# Designing an antibody Fv against trehalose synthase

Target, trehalose synthase from Klebsiella pneumoniae: MFGRGDFEVLEVKNPSVFAFVRSSAEEVVLVVNNLSRFSQPAALELGRFAGKVPIELVGRVPFPSIETQPYPLALGPHGFYWFRLEESA

Starting Fv, with VH and VL each numbered sequentially: VH: EVQLVESGGGLVQPGGSLRLSCAASGFTYSYIDAHWVRQAPGQGLEWVAYIGTLIGITSYADSVKGRFTISADTSKNTAYLQMNSLRAEDTAVYYCARNEFRRREGGIYGSPGYWGQGTLVTVSS VL: DIQMTQSPSSLSASVGDRVTITCRASQSGSLYLAWYQQKPGKAPKLLIYSIDLLESGVPSRFSGSRSGTDFTLTISSLQPEDFATYYCQQSESPFSSLTFGQGTKVEIK

Computed backbone of the complex, before any changes:
């Protein structure tokens, strides 16, 4: 059951940030990790998901909609985010 | 309130098998990120296995590789530990643990913060 | 893999004492380090996560800190309910194996 679907590591210019997307027939999940002990910025190339809204999975909090430009995100020391990418209403 | 309940422990002879279950309730998401951690009588904590259904991974301690299999049923919010070829040194209380995540400025943070009360496995002739 | 060496293995202390327990990592790097308290017959209880962040409901007399590869749990004024065994726990990520220290038993003097 688990391990089905695509797994893709995203290219991120900041080497302290590790990001990937897991896609399945049911959902697309974006995971972004700051591997360092310092706050780190990330600019994610998410243009193929333009129009979708990242919904943070733990708190169910919507983030700004994805556009074709690099998606900015800031992460605190050792912080991470889990997002489900959902269609906008 | 999050709760974890382990079950399936008992007395078994060396070479035998047992299946442990960890039933969870109170999570706001359906993905399972569960650890099994064991504690032999009078000893410290030893990590056994992990399953993460969000990213589709499993991992095992070297001491149990090839003998134990961790699995999950997300529809029941339950993780399982199938233990085969059991040995005397596998005697322990087996805890399941799941990450307790907090949203803070700059992201999500957490560690295994939800624990069951454990289930005793005794491997003895 | 990072190994965690916890010290001391046990200590005796009185109510009101300042207590420190140390875990040393075998190498530096990104660490998700936590501290747990365990009382006999009970499951471990998370005290500190992410090195120095206090878990909800944990008294402020508990604190965590880091110096290089040394991680310290401090109890600023020991209380009767604090006599227990304490473990550090490290992982490389939320999705990886856990490594526990050997434990420190804190006993009443």
């Amino acid at each position: 059951m688990f391990g089905r679907g695509d797994f893709e590591v995203l290219e991120v210019k900041n080497p302290s940030v590790f990001a990937f997307v897991r896609s399945s027939a049911e959902e697309v999940v974006l995971v972004v990790n700051n591997l360092s002990r310092f706050s780190q910025p990330a600019a994610l190339e998410l243009g193929r998901f333009a129009g979708k809204v990242p919904i943070e999975l733990v708190g169910r909090v919507p983030f700004p909609s994805i556009e074709t430009q690099p998606y900015p995100l800031a992460l605190g020391p050792h912080g991470f985010y889990w997002f489900r990418l959902e269609e906008s209403a | 309130e999050v709760q974890l309940v382990e079950s399936g422990g008992g007395l078994v002879q060396p070479g035998g098998s047992l299946r442990l279950s960890c039933a969870a309730s109170g999570f706001t998401y359906s993905y399972i990120d569960a650890h099994w951690v064991r504690q032999a009588p009078g000893q410290g904590l030893e990590w056994v296995a992990y399953i993460g259904t969000l990213i589709g991974i499993t991992s095992y301690a070297d001491s149990v590789k090839g003998r134990f299999t961790i699995s999950a049923d997300t529809s029941k919010n339950t993780a399982y530990l199938q233990m085969n070829s059991l040995r005397a040194e596998d005697t322990a209380v087996y805890y399941c643990a799941r990450n307790e995540f907090r949203r803070r400025e700059g992201g999500i943070y957490g560690s295994p913060g939800y624990w069951g009360q454990g289930t005793l496995v005794t491997v003895s002739s | 893999d990072i190994q965690m060496t916890q010290s001391p293995s046990s200590l005796s202390a009185s109510v009101g004492d300042r207590v420190t327990i140390t875990c040393r990592a075998s190498q530096s790097g990104s660490l998700y380090l936590a501290w747990y308290q365990q009382k006999p017959g009970k499951a471990p209880k998370l005290l500190i996560y992410s090195i120095d962040l206090l878990e909800s409901g944990v008294p402020s007399r508990f604190s965590g800190s880091r110096s290089g590869t040394d991680f310290t749990l401090t109890i600023s004024s020991l209380q009767p309910e604090d006599f227990a065994t304490y473990y550090c726990q490290q992982s490389e990520s939320p999705f990886s194996s856990l490594t526990f220290g050997q434990g420190t038993k804190v006993e009443i003097k």

Nothing here was tested in a laboratory: all structures and effects on binding are a model's predictions.

## Round 1: VH p.Tyr109Asn

Q: What happens when this CDR-H3 tyrosine becomes a small, polar asparagine?

A: The substitution is predicted to diminish binding. Neither version has a reliable placement on the target, so contacts cannot explain why. The starting design remains the incumbent, the best so far.

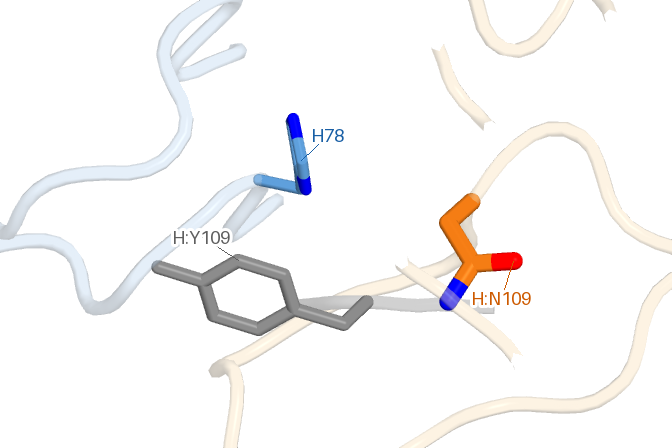
VH p.Tyr109Asn near target His78, with the old binder overlaid on the new pose (old side chain gray, new orange, target blue). Each close-up shows one of several predicted models, with close polar atoms joined by dashes; some don't hold up in repeat predictions, and the text doesn't count them.

## Round 2: VH p.Tyr109Phe

Q: How does the same position respond to losing only its hydroxyl?

A: This too is predicted to be damaging, and VH Tyr109 stays. The hydroxyl may matter, since both replacements lack it, but the binding pose is still too uncertain to tell.

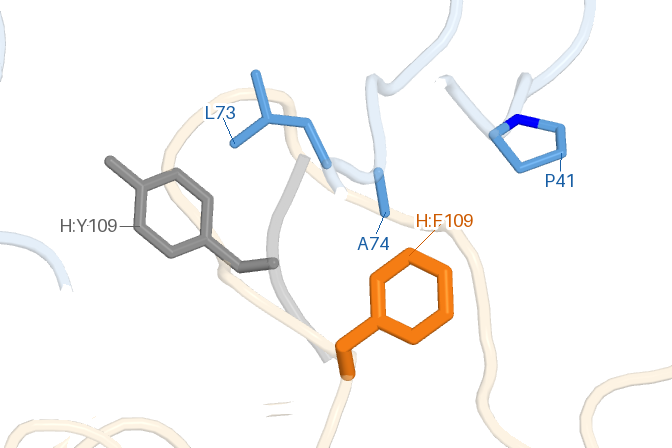
VH p.Tyr109Phe near target Pro41, Leu73 and Ala74, with the old binder overlaid on the new pose.

## Round 3: VL p.Pro94Tyr

Q: What does tyrosine do in place of a CDR-L3 proline?

A: It is predicted to boost binding greatly, and this design becomes the incumbent. The Fv now adopts a credible pose, with VL Tyr94 hydrogen-bonding to target Asn33 and resting against target Phe80 and Trp82. A ring with a polar tip plausibly suits this aromatic patch with an amide beside it.

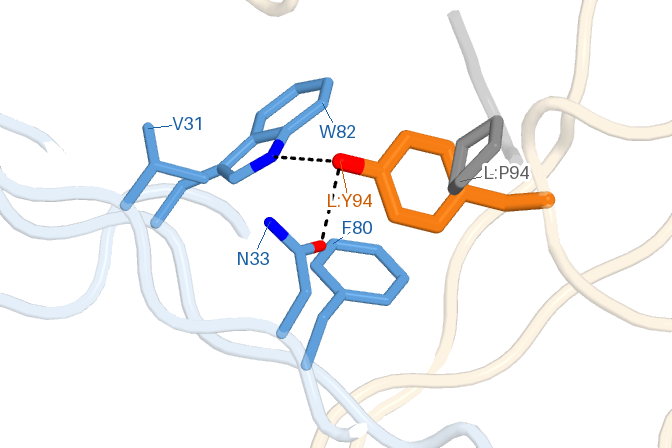
VL p.Pro94Tyr with target Val31, Asn33, Phe80 and Trp82.

## Round 4: VL p.Ser93Val

Q: How does valine fare at the neighboring CDR-L3 position?

A: It is predicted to be damaging and is dropped. The serine makes no lasting target contact, and valine only grazes target His78. That slight touch may not repay putting a greasy, branched group where a small polar one sat.

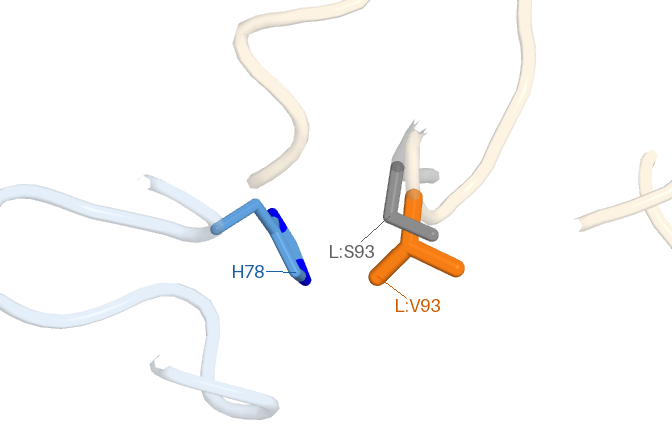
VL p.Ser93Val with target His78.

## Round 5: VL p.Tyr94Trp

Q: What follows from a larger ring at VL position 94?

A: The substitution is predicted to be tolerated, with no clear gain, so tyrosine stays. Tryptophan keeps the hydrogen bond to target Asn33 and the contact with Phe80. Packing against target Trp82 disappears, while VH Ile55 picks up target Phe18. Either hydrogen-bonding aromatic residue appears to serve.

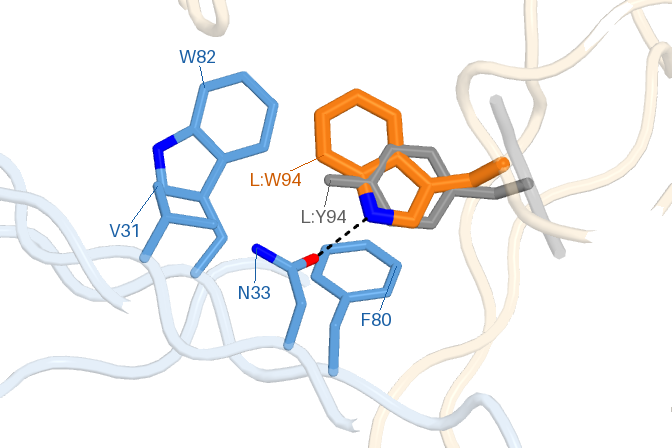
VL p.Tyr94Trp with target Val31, Asn33, Phe80 and Trp82.

## Round 6: VL p.Glu92Phe

Q: What is the effect of trading a CDR-L3 acid for an aromatic ring?

A: It is predicted to diminish binding sharply, and the incumbent stands. Both residues hydrogen-bond to target His78 through their own backbone, so the contacts leave the loss unexplained. The ring finds no packing partner on the target and may be awkward to accommodate.

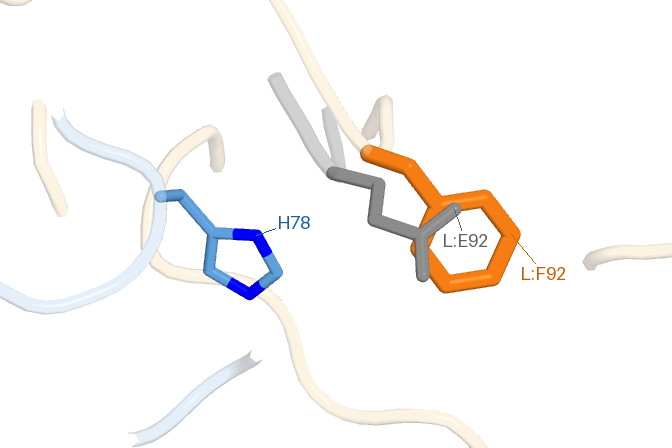
VL p.Glu92Phe with target His78.

## Round 7: VH p.Glu100Leu

Q: What if a CDR-H3 glutamate becomes leucine?

A: The change is predicted to be advantageous, and VH Leu100 joins VL Tyr94 in the incumbent. Neither side chain touches the target consistently, so the benefit is presumably indirect, perhaps through the loop's shape or charge.

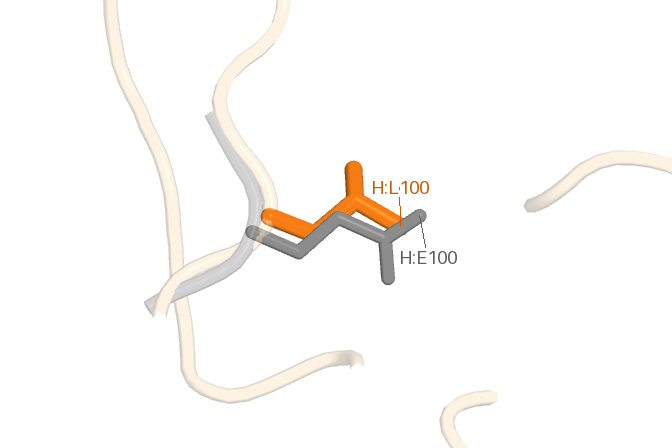
VH p.Glu100Leu, with no target residue close enough to draw.

## Round 8: VH p.Arg103Lys

Q: How does lysine compare with arginine in CDR-H3?

A: Lysine is predicted to be severely damaging, so VH Arg103 is retained. Arginine lies against target Phe63, whereas lysine merely brushes target Val61. VH Tyr109 also loses its hydrogen bond to the backbone of target Gly79. Since the charge is unchanged, arginine's reach and flat guanidinium group probably matter.

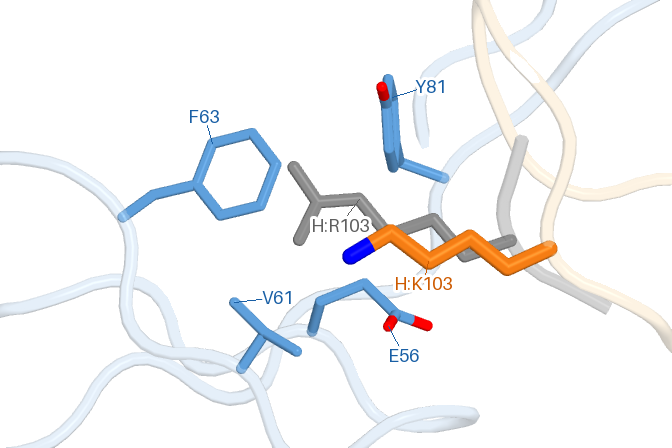
VH p.Arg103Lys with target Glu56, Val61, Phe63 and Tyr81.

## Round 9: VL p.Tyr32Val

Q: What comes of shortening this CDR-L1 side chain?

A: Valine is predicted to diminish binding and is not kept. It still touches target His78 but cannot make tyrosine's hydrogen bond to that residue's backbone. VH Tyr109 also loses hydrogen bonds to the backbone of target Gly76 and Pro77, and VH Leu54 leaves target Val31. Gains elsewhere, including a salt bridge from VH Arg103 to target Glu56, apparently fail to compensate.

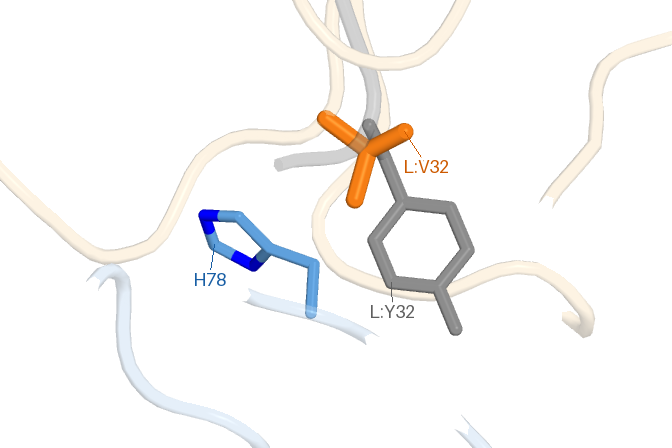
VL p.Tyr32Val with target His78, with the old binder overlaid on the new pose.

## Round 10: VH p.Gly107Leu

Q: What happens when this CDR-H3 glycine acquires a side chain?

A: The substitution is predicted to be highly damaging, and glycine stays. The backbone of VH Gly107 hydrogen-bonds to target Tyr81; with leucine, the Fv no longer docks convincingly. The loop may approach too closely here to fit a side chain.

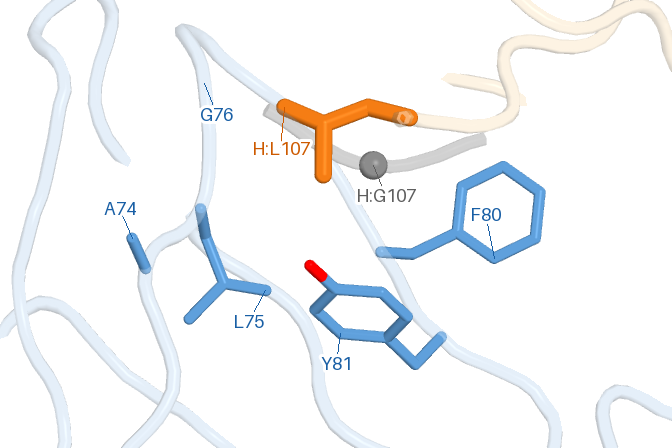
VH p.Gly107Leu with target Ala74, Leu75, Gly76, Phe80 and Tyr81.

## Round 11: VL p.Tyr94Pro

Q: With VH Leu100 present, what does restoring the original proline do?

A: The reversal is predicted to diminish binding greatly, so VL Tyr94 remains. In the incumbent, tyrosine hydrogen-bonds to target Asn33 and Trp82 and nestles against Phe80 and Trp82. Proline keeps only the Phe80 contact. Among other rearrangements, VH Tyr31 loses its hydrogen bond to target Glu27. This supports a role for VL Tyr94 as an anchor.

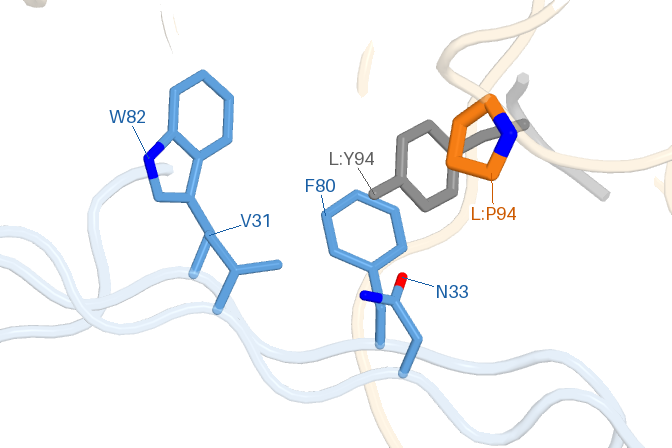
VL p.Tyr94Pro with target Val31, Asn33, Phe80 and Trp82.

## Round 12: VH p.Leu54Arg

Q: How does a positive charge fare at this CDR-H2 position?

A: It is predicted to be strongly damaging, and the incumbent holds. Leucine fits against target Arg22, Val29, Val31 and Trp82. Arginine keeps the backbone hydrogen bond to target Arg22, touches Val29 and Leu57, and forms a salt bridge with Glu27. However, it gives up target Val31 and Trp82 and approaches the similarly charged Arg84, and the pose shifts. Lost hydrophobic packing and repulsion likely outweigh the salt bridge.

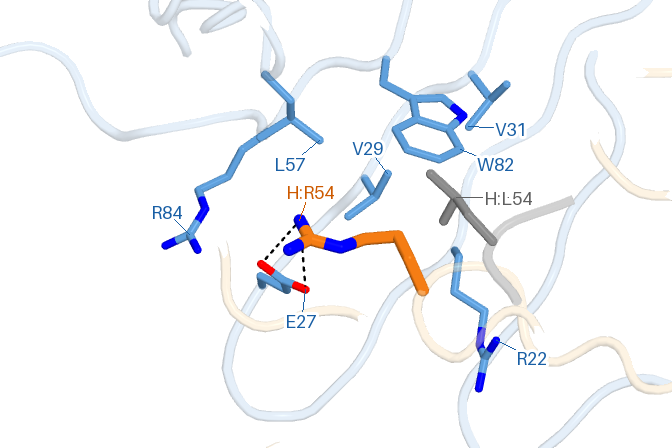
VH p.Leu54Arg with target Arg22, Glu27, Val29, Val31, Trp82 and Arg84.

## Round 13: VH p.Gly107Pro

Q: What does a rigid proline do at VH position 107?

A: Proline is predicted to diminish binding drastically and is discarded. Glycine's backbone hydrogen bond to target Tyr81 gives way to an uncertain pose, as with leucine. Both replacements add bulk and restrict the backbone, suggesting a need for glycine's small size or flexibility.

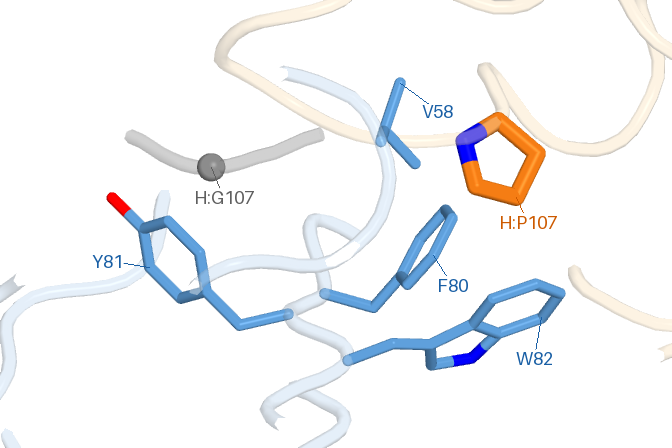
VH p.Gly107Pro with target Val58, Phe80, Tyr81 and Trp82, with the variant overlaid on the earlier design's pose.

## Round 14: VH p.Leu54Val

Q: What about a shorter hydrophobic residue at VH position 54?

A: Valine is predicted to be damaging, though less so than arginine, and leucine stays. Valine retains the backbone hydrogen bond to target Arg22 and touches Phe20 and Trp82, but misses Val29 and Val31. VH Phe101 also loses target Val58, and VH Tyr29 loses target Trp82. The site seems to favor leucine's length as well as its hydrophobicity.

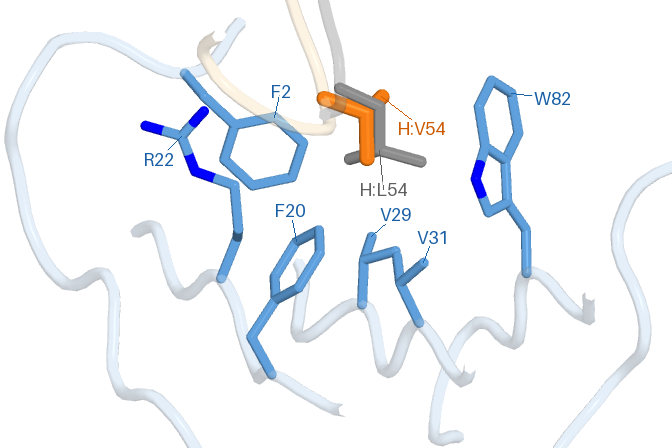
VH p.Leu54Val with target Phe20, Arg22, Val29, Val31 and Trp82.

## Round 15: VH p.Ile108Tyr

Q: What results when this CDR-H3 isoleucine becomes tyrosine?

A: The substitution is predicted to boost binding substantially and enters the incumbent. Tyrosine preserves isoleucine's packing against target Glu56, Val58, Phe80 and Tyr81, and its main-chain hydrogen bond with Phe80. It adds hydrogen bonds to target Glu56 and the Gly59 backbone, which probably explain much of the gain.

Elsewhere, VH Tyr29 gains target Leu57 and Val58, while VH Tyr109 loses its bond to target Gly79. VH Arg103 forms a salt bridge with target Glu56, but that also appears in several poorer variants.

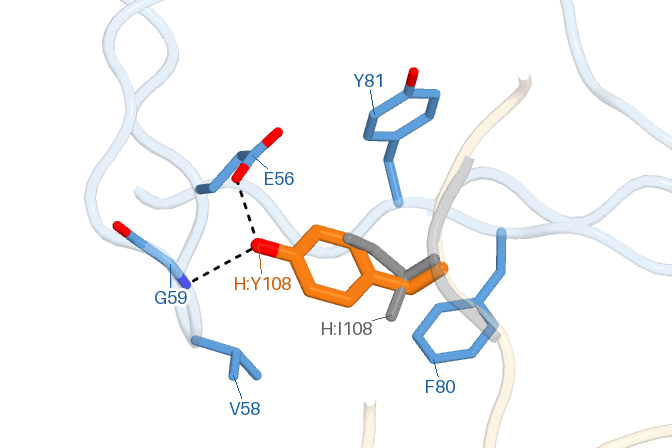
VH p.Ile108Tyr with target Glu56, Val58, Gly59, Phe80 and Tyr81.

## The resulting design

The best design carries VL p.Pro94Tyr, VH p.Glu100Leu and VH p.Ile108Tyr. It has a confidently modelled interface and is predicted to bind far better than the start.

Final Fv: VH: EVQLVESGGGLVQPGGSLRLSCAASGFTYSYIDAHWVRQAPGQGLEWVAYIGTLIGITSYADSVKGRFTISADTSKNTAYLQMNSLRAEDTAVYYCARNLFRRREGGYYGSPGYWGQGTLVTVSS VL: DIQMTQSPSSLSASVGDRVTITCRASQSGSLYLAWYQQKPGKAPKLLIYSIDLLESGVPSRFSGSRSGTDFTLTISSLQPEDFATYYCQQSESYFSSLTFGQGTKVEIK

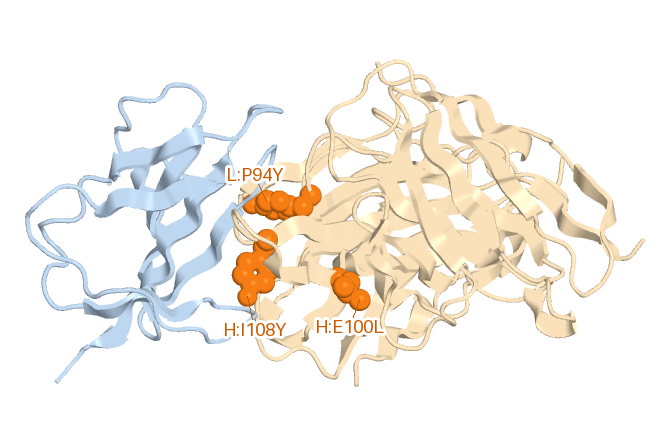
The whole final complex, with the target pale blue, the binder pale orange and side chains that differ from the start as orange spheres.

## What this target wants from a binder

The predictions favor covering the hydrophobic surface around target Val58, Phe80 and Trp82 with rings that also hydrogen-bond to its polar edges. That means tyrosine or tryptophan at VL 94, reaching target Asn33, and tyrosine at VH 108, reaching target Glu56 and Gly59. VH Tyr29, Tyr31 and Phe101 add aromatic contacts, though they were never varied.

Along target Gly76 to Tyr81, the predictions favor a close fit with backbone hydrogen bonds: glycine at VH 107 and tyrosines at VH 109 and VL 32. They also prefer leucine at VH 54 against target Val29 and Val31, arginine at VH 103 near target Glu56, and leucine over glutamate at VH 100, which has no stable target contact.

They disfavor bulk or rigidity at VH 107, proline at VL 94, a positive charge or shorter side chain at VH 54, lysine at VH 103, and hydrophobic replacements for VL Glu92 and Ser93.